# Changing a minibinder against a Microbacteriaceae VOC family protein

The target, a VOC family protein from Microbacteriaceae: MTDDFEGTLAVFAAAGVRWSSVTRPVARLEAADGRVGEHPVSYAAAVGGEPRIKVISAASGSVFVPVVAGPGVLAVHHLSYWVADVEVATAALVGAGWVVEATGLDADDSVRYRYLVHPLAGRIELGLEANRAEFDAWADSPA

The starting binder: LDLEALERRLDDMDGRELFRFFLELFSEYNDPDPPPKWSFDVVVVDPDERDDDDPEDRNRRVRRAFRQLLRHFLELRTEPAEIERALYPDDRDR

Predicted starting complex, target first:
């Protein structure tokens, strides 16, 4: 059994992309309505990319994809930004018309990252810059 | 930008050609000095109930997804400067 995540990595690899190891965390997400859920995801990052490309597999209907997306469809890309303070960056974007879509939580309920959406501009992710060095160390280590 | 000509070129590309074209377009719209402050995430929706072992069908779905991603990226390419001004106000000259 093959899936579209594996097929996507293979298409990029045929073009010369080297991939990090695949990681399969369970993301702890707070939705816009305040409900907290656990979301298994799989992802890999392109080694040495700038800008970096990350491929993420998510189940249909998860908070990682728009509601209208179906199986086998590339549902959404988003831009990811590293910020010193997720709450400060969130406030700036909300003031510019962005809406919080989901919040990624650490085990102690501190905010680790945030997805925001704008009706005209799409989706972005804010990641906490203090975590960037660890992310890059993993992302730049080919499997 | 002639979208009809672009659509015809995409129709003639195989998966390897599509990916290289995406990388060239992506690189062309980035300003390498300074490097961009953002990264790019692709989300692939896996089917929960698919019982499908046909690699050609999978490759066709991935290629279609790449075309949709490219169109979406072209529609969004003007927004990074506005986002960056909101996120990094001390970097006004960028």
């Amino acid at each position: 059994m093959t899936d579209d995540f594996e097929g996507t990595l293979a298409v990029f690899a045929a073009a010369g992309v080297r991939w990090s190891s695949v990681t399969r965390p369970v993301a702890r997400l707070e939705a816009a309505d305040g409900r907290v859920g656990e979301h298994p995801v799989s992802y890999a990052a392109a080694v040495g990319g700038e800008p970096r490309i990350k491929v993420i597999s998510a189940a249909s209907g998860s908070v990682f994809v728009p509601v209208v997306a179906g199986p086998g469809v590339l549902a959404v890309h988003h831009l990811s930004y590293w910020v010193a303070d997720v709450e400060v960056a969130t406030a700036a974007l909300v003031g510019a018309g962005w809406v919080v879509e989901a919040t990624g939580l650490d085990a102690d309920d501190s905010v680790r990252y945030r997805y925001l959406v704008h009706p005209l501009a799409g989706r972005i992710e804010l990641g906490l810059e203090a975590n960037r060095a660890e992310f890059d160390a993993w992302a730049d280590s080919p499997a | 930008l002639d979208l009809e000509a672009l659509e015809r070129r995409l129709d003639d590309m195989d998966g390897r050609e599509l990916f290289r074209f995406f990388l060239e377009l992506f690189s062309e719209y980035n300003d390498p000095d300074p490097p961009p402050k953002w990264s790019f995430d692709v989300v692939v929706v896996d089917p929960d109930e698919r019982d499908d072992d046909d690699p050609e069908d999978r490759n066709r779905r991935v290629r279609r997804a790449f075309r949709q991603l490219l169109r979406h990226f072209l529609e969004l390419r003007t927004e990074p400067a506005e986002i960056e001004r909101a996120l990094y106000p001390d970097d006004r000259d960028r």

Every structure and binding effect described here is a computational prediction, not a measurement.

## Trial 1: F19E/V42N/A86W

Does F19E/V42N/A86W improve the binder? No, it is predicted to bind worse than the start, which remains the incumbent. Binder Phe19 rests against target Phe12, Ala15 and Val17, while binder Val42 pairs its strand backbone with target Lys54 and Ile56. Polar replacements may suit this greasy region poorly, but the variant has no reliable pose to check.

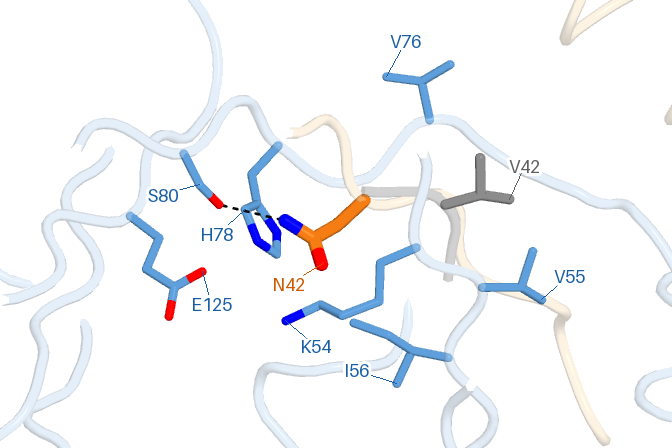
V42N near target Lys54 and Ile56, with the old side chain gray, the new one orange and target residues blue. Here and below, any dashes link polar atoms that lie close in one sampled model; the text follows the consensus of the predictions, so the two can differ.

## Trial 2: V42L/R50E/H72N

Is V42L/R50E/H72N likely to gain or lose affinity? Probably neither, so the incumbent stays. Binder Leu42 keeps the backbone pairing and reaches target Phe12, Ile53 and Val55. On a binder helix, Asn72 gives up histidine's hydrogen bond to target His77, so gain and loss may cancel.

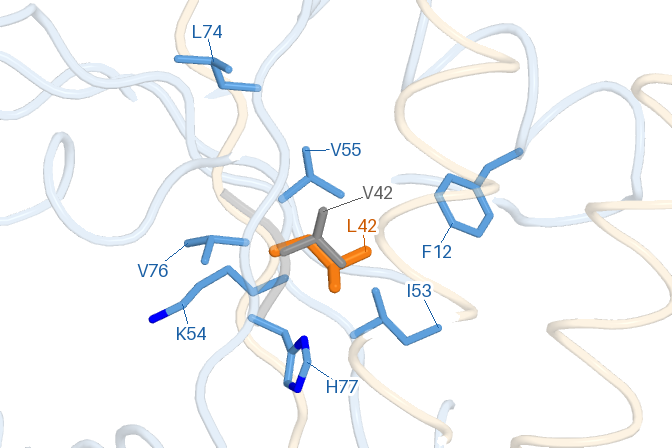
V42L with target Phe12, Ile53 and Val55.

## Trial 3: V43I/V44M/L87K

What does V43I/V44M/L87K do to affinity? Predicted affinity decreases. The binder's strand valines pair with the target's backbone, and its Leu87 nestles among target Tyr81, Ala89, Leu93 and Leu126. A charge in that hydrophobic patch could be costly, though without a dependable pose the cause is uncertain.

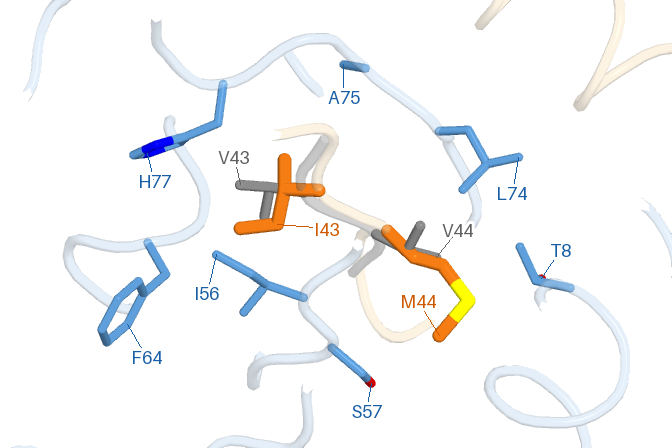
V44M and V43I near target Thr8, Ile56 and Ala75.

## Trial 4: V42I/D46S/A86E

How should V42I/D46S/A86E rank against the incumbent? About level in predicted binding, and it is not kept. Binder Asp46, just past the strand, hydrogen-bonds to target Ser57 but lies near the like-charged target Asp3. Serine removes that charge, but the variant's placement is too uncertain to interpret.

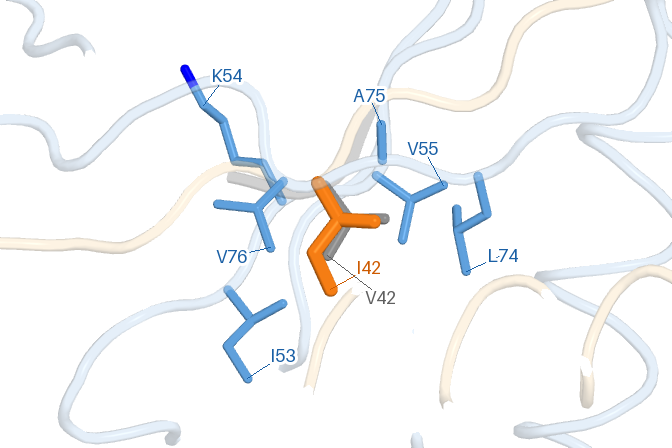
V42I near target Ile53, Lys54 and Val55.

## Trial 5: D41E/P47W/D53Y/Y88Q

Is D41E/P47W/D53Y/Y88Q deleterious to binding? Yes, the prediction is unfavorable. Binder Asp41 forms a salt bridge with target Lys54 and hydrogen-bonds to target His78 and Ser80, while binder Tyr88 lies against target Tyr81. Lengthening the acid or losing the ring might disturb these contacts, but no trustworthy pose emerges.

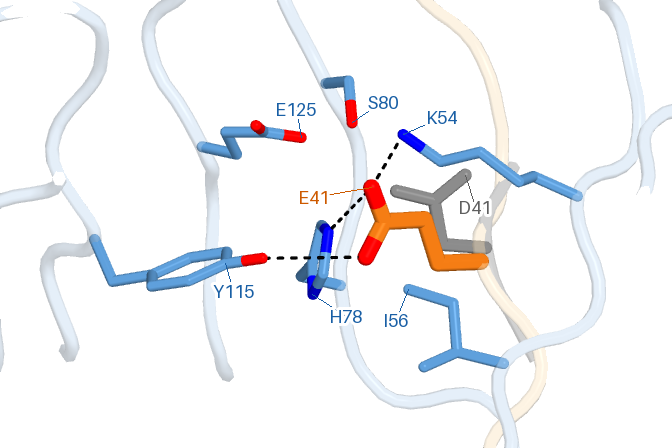
D41E near target Lys54, His78 and Ser80.

## Trial 6: S39N/R61L/L69F

Does S39N/R61L/L69F represent an improvement? No, predicted binding is neither better nor worse. On the binder's strand, Asn39 adds a hydrogen bond to the backbone of target Arg52. On its helix, Leu61 forfeits the salt bridge to target Asp4, perhaps offsetting that gain, and Phe69 touches target His77 as leucine does.

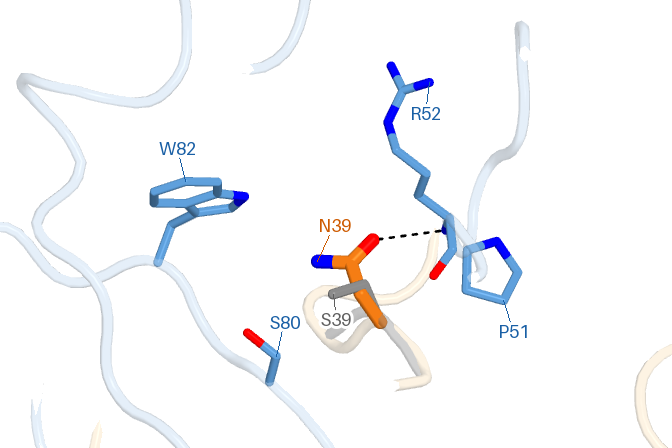
S39N with target Arg52 and Ser80.

## Trial 7: R16Q/F19R/E79R

Does R16Q/F19R/E79R make a better binder? No, it is predicted to be no different. Binder Gln16 loses its hold on target Ala15, while binder Arg19 trades target Phe12 and Val17 for Val11. The binder's loop residue Arg79 newly reaches target Ala121. An aromatic ring at 19 seems dispensable in this combination.

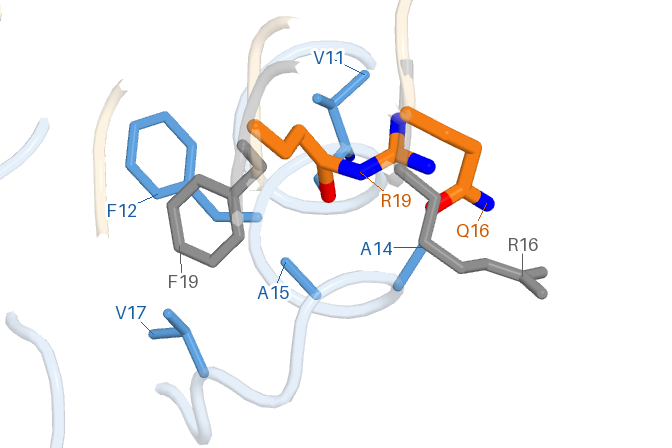
F19R and R16Q near target Val11, Phe12 and Ala15.

## Trial 8: W38I/D41N/E79Q/R92Y

Is W38I/D41N/E79Q/R92Y likely to gain or lose affinity? Predicted affinity roughly holds, and the incumbent stays. The binder loses the charge at 41 and the Trp38 ring that lies against target Pro51, Leu79 and Tyr81. With no credible pose, the tie says little about either.

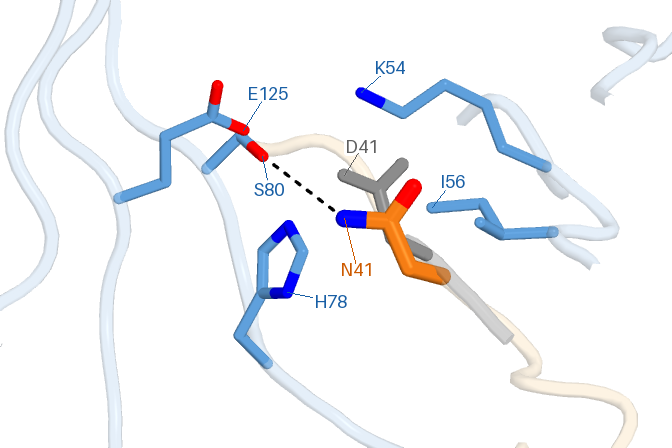
D41N near target Lys54, His78 and Glu125.

## Trial 9: L23F/D46A/Q68N/E84R

How does L23F/D46A/Q68N/E84R affect affinity? There is no discernible predicted effect. Binder Leu23, Gln68 and Glu84 only graze the target, and alanine at 46 cannot make a side-chain hydrogen bond. The pose is again unresolved, leaving the tie unexplained.

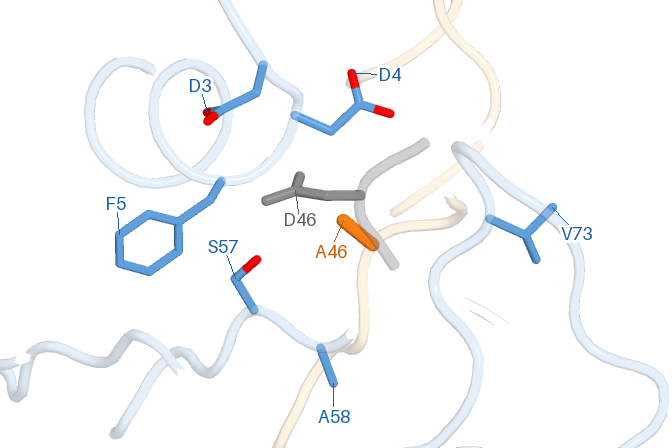
D46A laid onto the incumbent's pose, near target Asp3, Ser57 and Ala58.

## Trial 10: L23R/S39E/D41N/F66W

Where should L23R/S39E/D41N/F66W rank? Far above the incumbent in predicted binding, so all these changes carry forward. Binder Glu39 reaches target Trp82 and hydrogen-bonds to it, despite lying near target Asp136. Binder Asn41 replaces the salt bridge to target Lys54 with a hydrogen bond and no longer puts a like charge near target Glu125.

On the binder's helices, Trp66 covers target Thr8 as well as Phe12, and Arg23 meets target Gly49. Better polar matching and fuller packing may both help. No change is isolated, and D41N also appears in trial 8's tie.

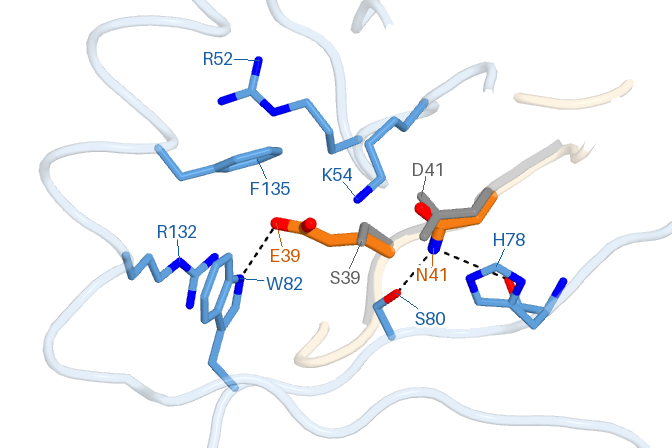
D41N and S39E with target Arg52, Lys54, Ser80 and Trp82.

## Trial 11: E39D/N41F/L69Y

Is E39D/N41F/L69Y deleterious? Yes, binding is predicted to weaken against the new incumbent. The shorter binder Asp39 no longer reaches target Trp82, and binder Phe41 cannot hydrogen-bond to target Lys54 or Ser80. Binder Tyr69 keeps target Val76 but loses Ala75 and His77. Added bulk seems a poor substitute for these contacts.

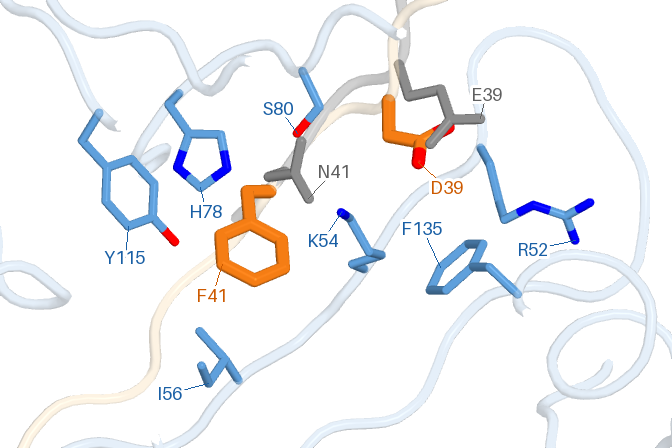
N41F and E39D near target Lys54, His78 and Ser80.

## Trial 12: V43L/Q68S/L69M

Does V43L/Q68S/L69M improve binding? Yes, the predicted improvement is large, and it becomes the incumbent. Binder Leu43 keeps target Ile56, exchanges Val76 for Val65 and His77, and moves its backbone pairing from target Val76 to Ala75. Binder Met69 lies along target Leu74, Ala75 and Val76, while binder Ser68 makes no lasting contact. The longer, flexible nonpolar side chains may fit this target strand better, though the credit is shared.

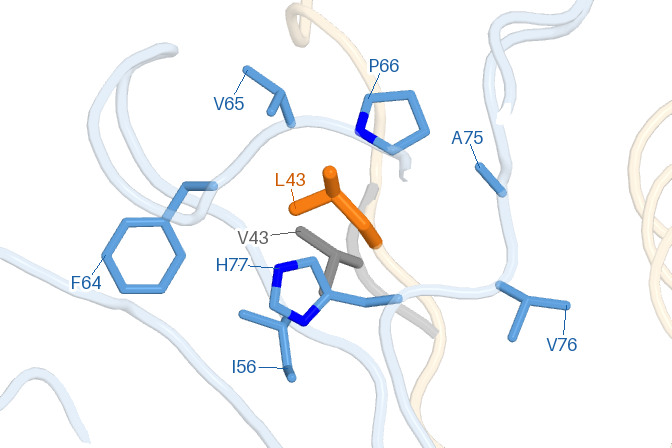
V43L with target Ile56, Val65 and His77.

## Trial 13: E39Q/D51L/A65V/L76A

Does E39Q/D51L/A65V/L76A make a better binder? No, a far worse one by prediction. Binder Gln39 touches target Phe135 but loses the hydrogen bond to target Trp82. Binder Leu51 gains target Asp4, binder Val65 keeps target Leu74, and binder Ala76 makes no stable contact. The unchanged binder Phe19 also leaves target Phe12 and Trp19, so the damage may be distributed.

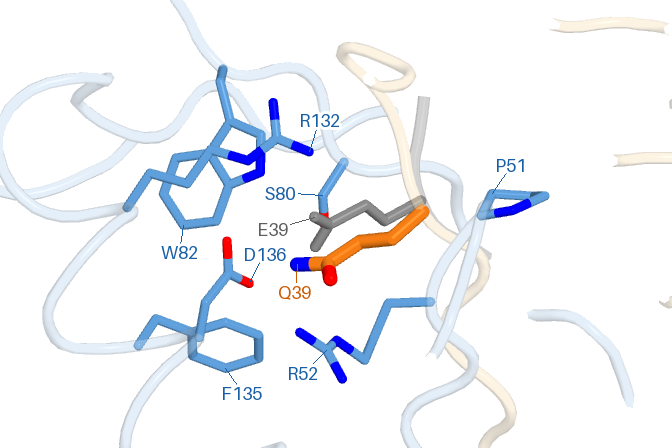
E39Q near target Arg52, Trp82 and Phe135.

## Trial 14: F22L/V45T/F73Q/E84L

Is F22L/V45T/F73Q/E84L likely to gain or lose affinity? It is expected to lose a great deal. Binder Thr45 trades packing against target Val73 and Leu74 for Pro66. On the binder's helices, Gln73 loses target Leu79, Leu22 moves from target Pro51 to Ile53, and Leu84 gains target Tyr81. Poorer nonpolar coverage plausibly outweighs that gain.

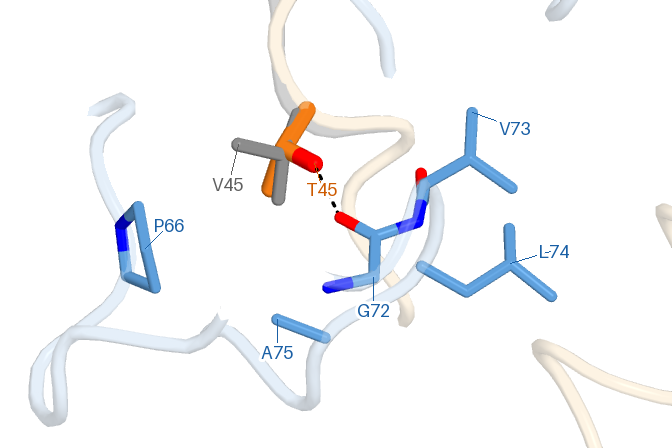
V45T near target Pro66, Val73 and Leu74.

## Trial 15: L43Q/V62S/A86M

What does L43Q/V62S/A86M do to affinity? Predicted affinity falls sharply. Binder Gln43 hydrogen-bonds to the backbone of target Phe64 but abandons target Ile56, Val65 and His77. Binder Ser62 loses valine's snug fit against target Thr8, Val11 and Phe12, and the pose shifts. These polar replacements probably cost more than binder Met86 gains against target Leu93 and Ala96.

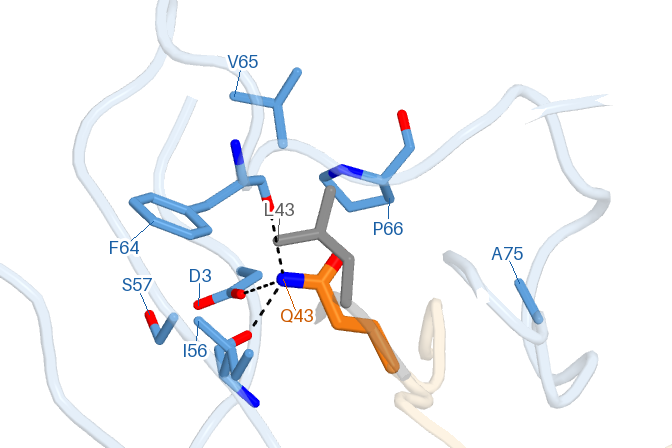
L43Q near target Ile56, Phe64 and Pro66.

## Trial 16: K37I/E39D/R61K

How should K37I/E39D/R61K rank? Far below the incumbent in predicted binding. Binder Asp39 forms a salt bridge with target Lys54 but loses target Trp82 and the backbone pairing with target Ser80. Binder Ile37 now touches target Trp82, binder Lys61 drops the salt bridge to target Asp4, and the pose shifts. Even substitutions that preserve charge may alter reach enough to unseat a binder.

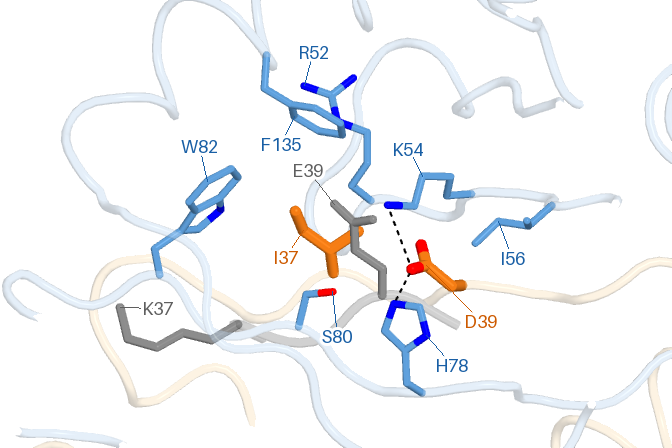
E39D and K37I near target Lys54 and Trp82, with the old binder laid onto the new pose.

## Trial 17: G15A/D48E/A86I

Is G15A/D48E/A86I deleterious? No, it is predicted to be advantageous and becomes the incumbent. On the binder's helices, Ala15 settles against target Phe12, and Ile86 turns a glancing contact into packing with target Ala92, Leu93 and Ala96. In the loop, binder Glu48 keeps its backbone bonds to target Asp4 but brings a like charge close. The added packing is the likelier benefit, though methionine at 86 makes similar contacts in a losing variant.

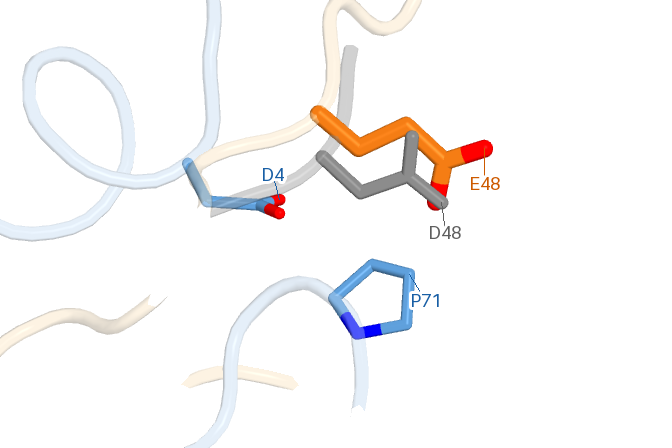
D48E with target Asp4 and Pro71.

## The final design

The best design combines the changes from trials 10, 12 and 17. It has a confidently modelled interface and is predicted to bind far better than the start.

Its sequence: LDLEALERRLDDMDARELFRFFRELFSEYNDPDPPPKWEFNVLVVDPEERDDDDPEDRNRRVRRAWRSMLRHFLELRTEPAEIERILYPDDRDR

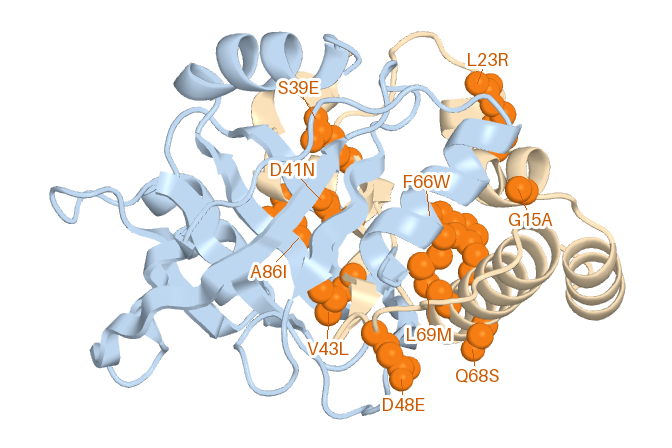
The final complex, with the target pale blue, the binder pale orange and side chains that differ from the start as orange spheres.

## What this target wants

The predictions favor a binder strand at 39–45 whose backbone pairs with target Arg52–Ala58 on one side and Gly72–Ser80 on the other. Its polar end does best with Glu39 reaching target Trp82 and Asn41 bonding to target Lys54 and Ser80. Positions 42–45 suit aliphatic side chains, with leucine at 43.

Around the strand, the favored design covers target Phe12 with binder Ala15, Phe19, Val62 and Trp66, and target Leu74–Val76 with binder Met69 and Phe73. Binder Ile83, Ile86, Leu87 and Tyr88 cover the patch around target Tyr81 and Leu93. Binder Arg50 and Arg61 complement target Asp4.

The predictions argue against replacing Glu39 with aspartate or glutamine, enlarging 41, or putting polar residues at 42, 43, 45, 62, 73 or 87. Because every trial combines changes, these preferences are inferences, weakest where no reliable pose supports them.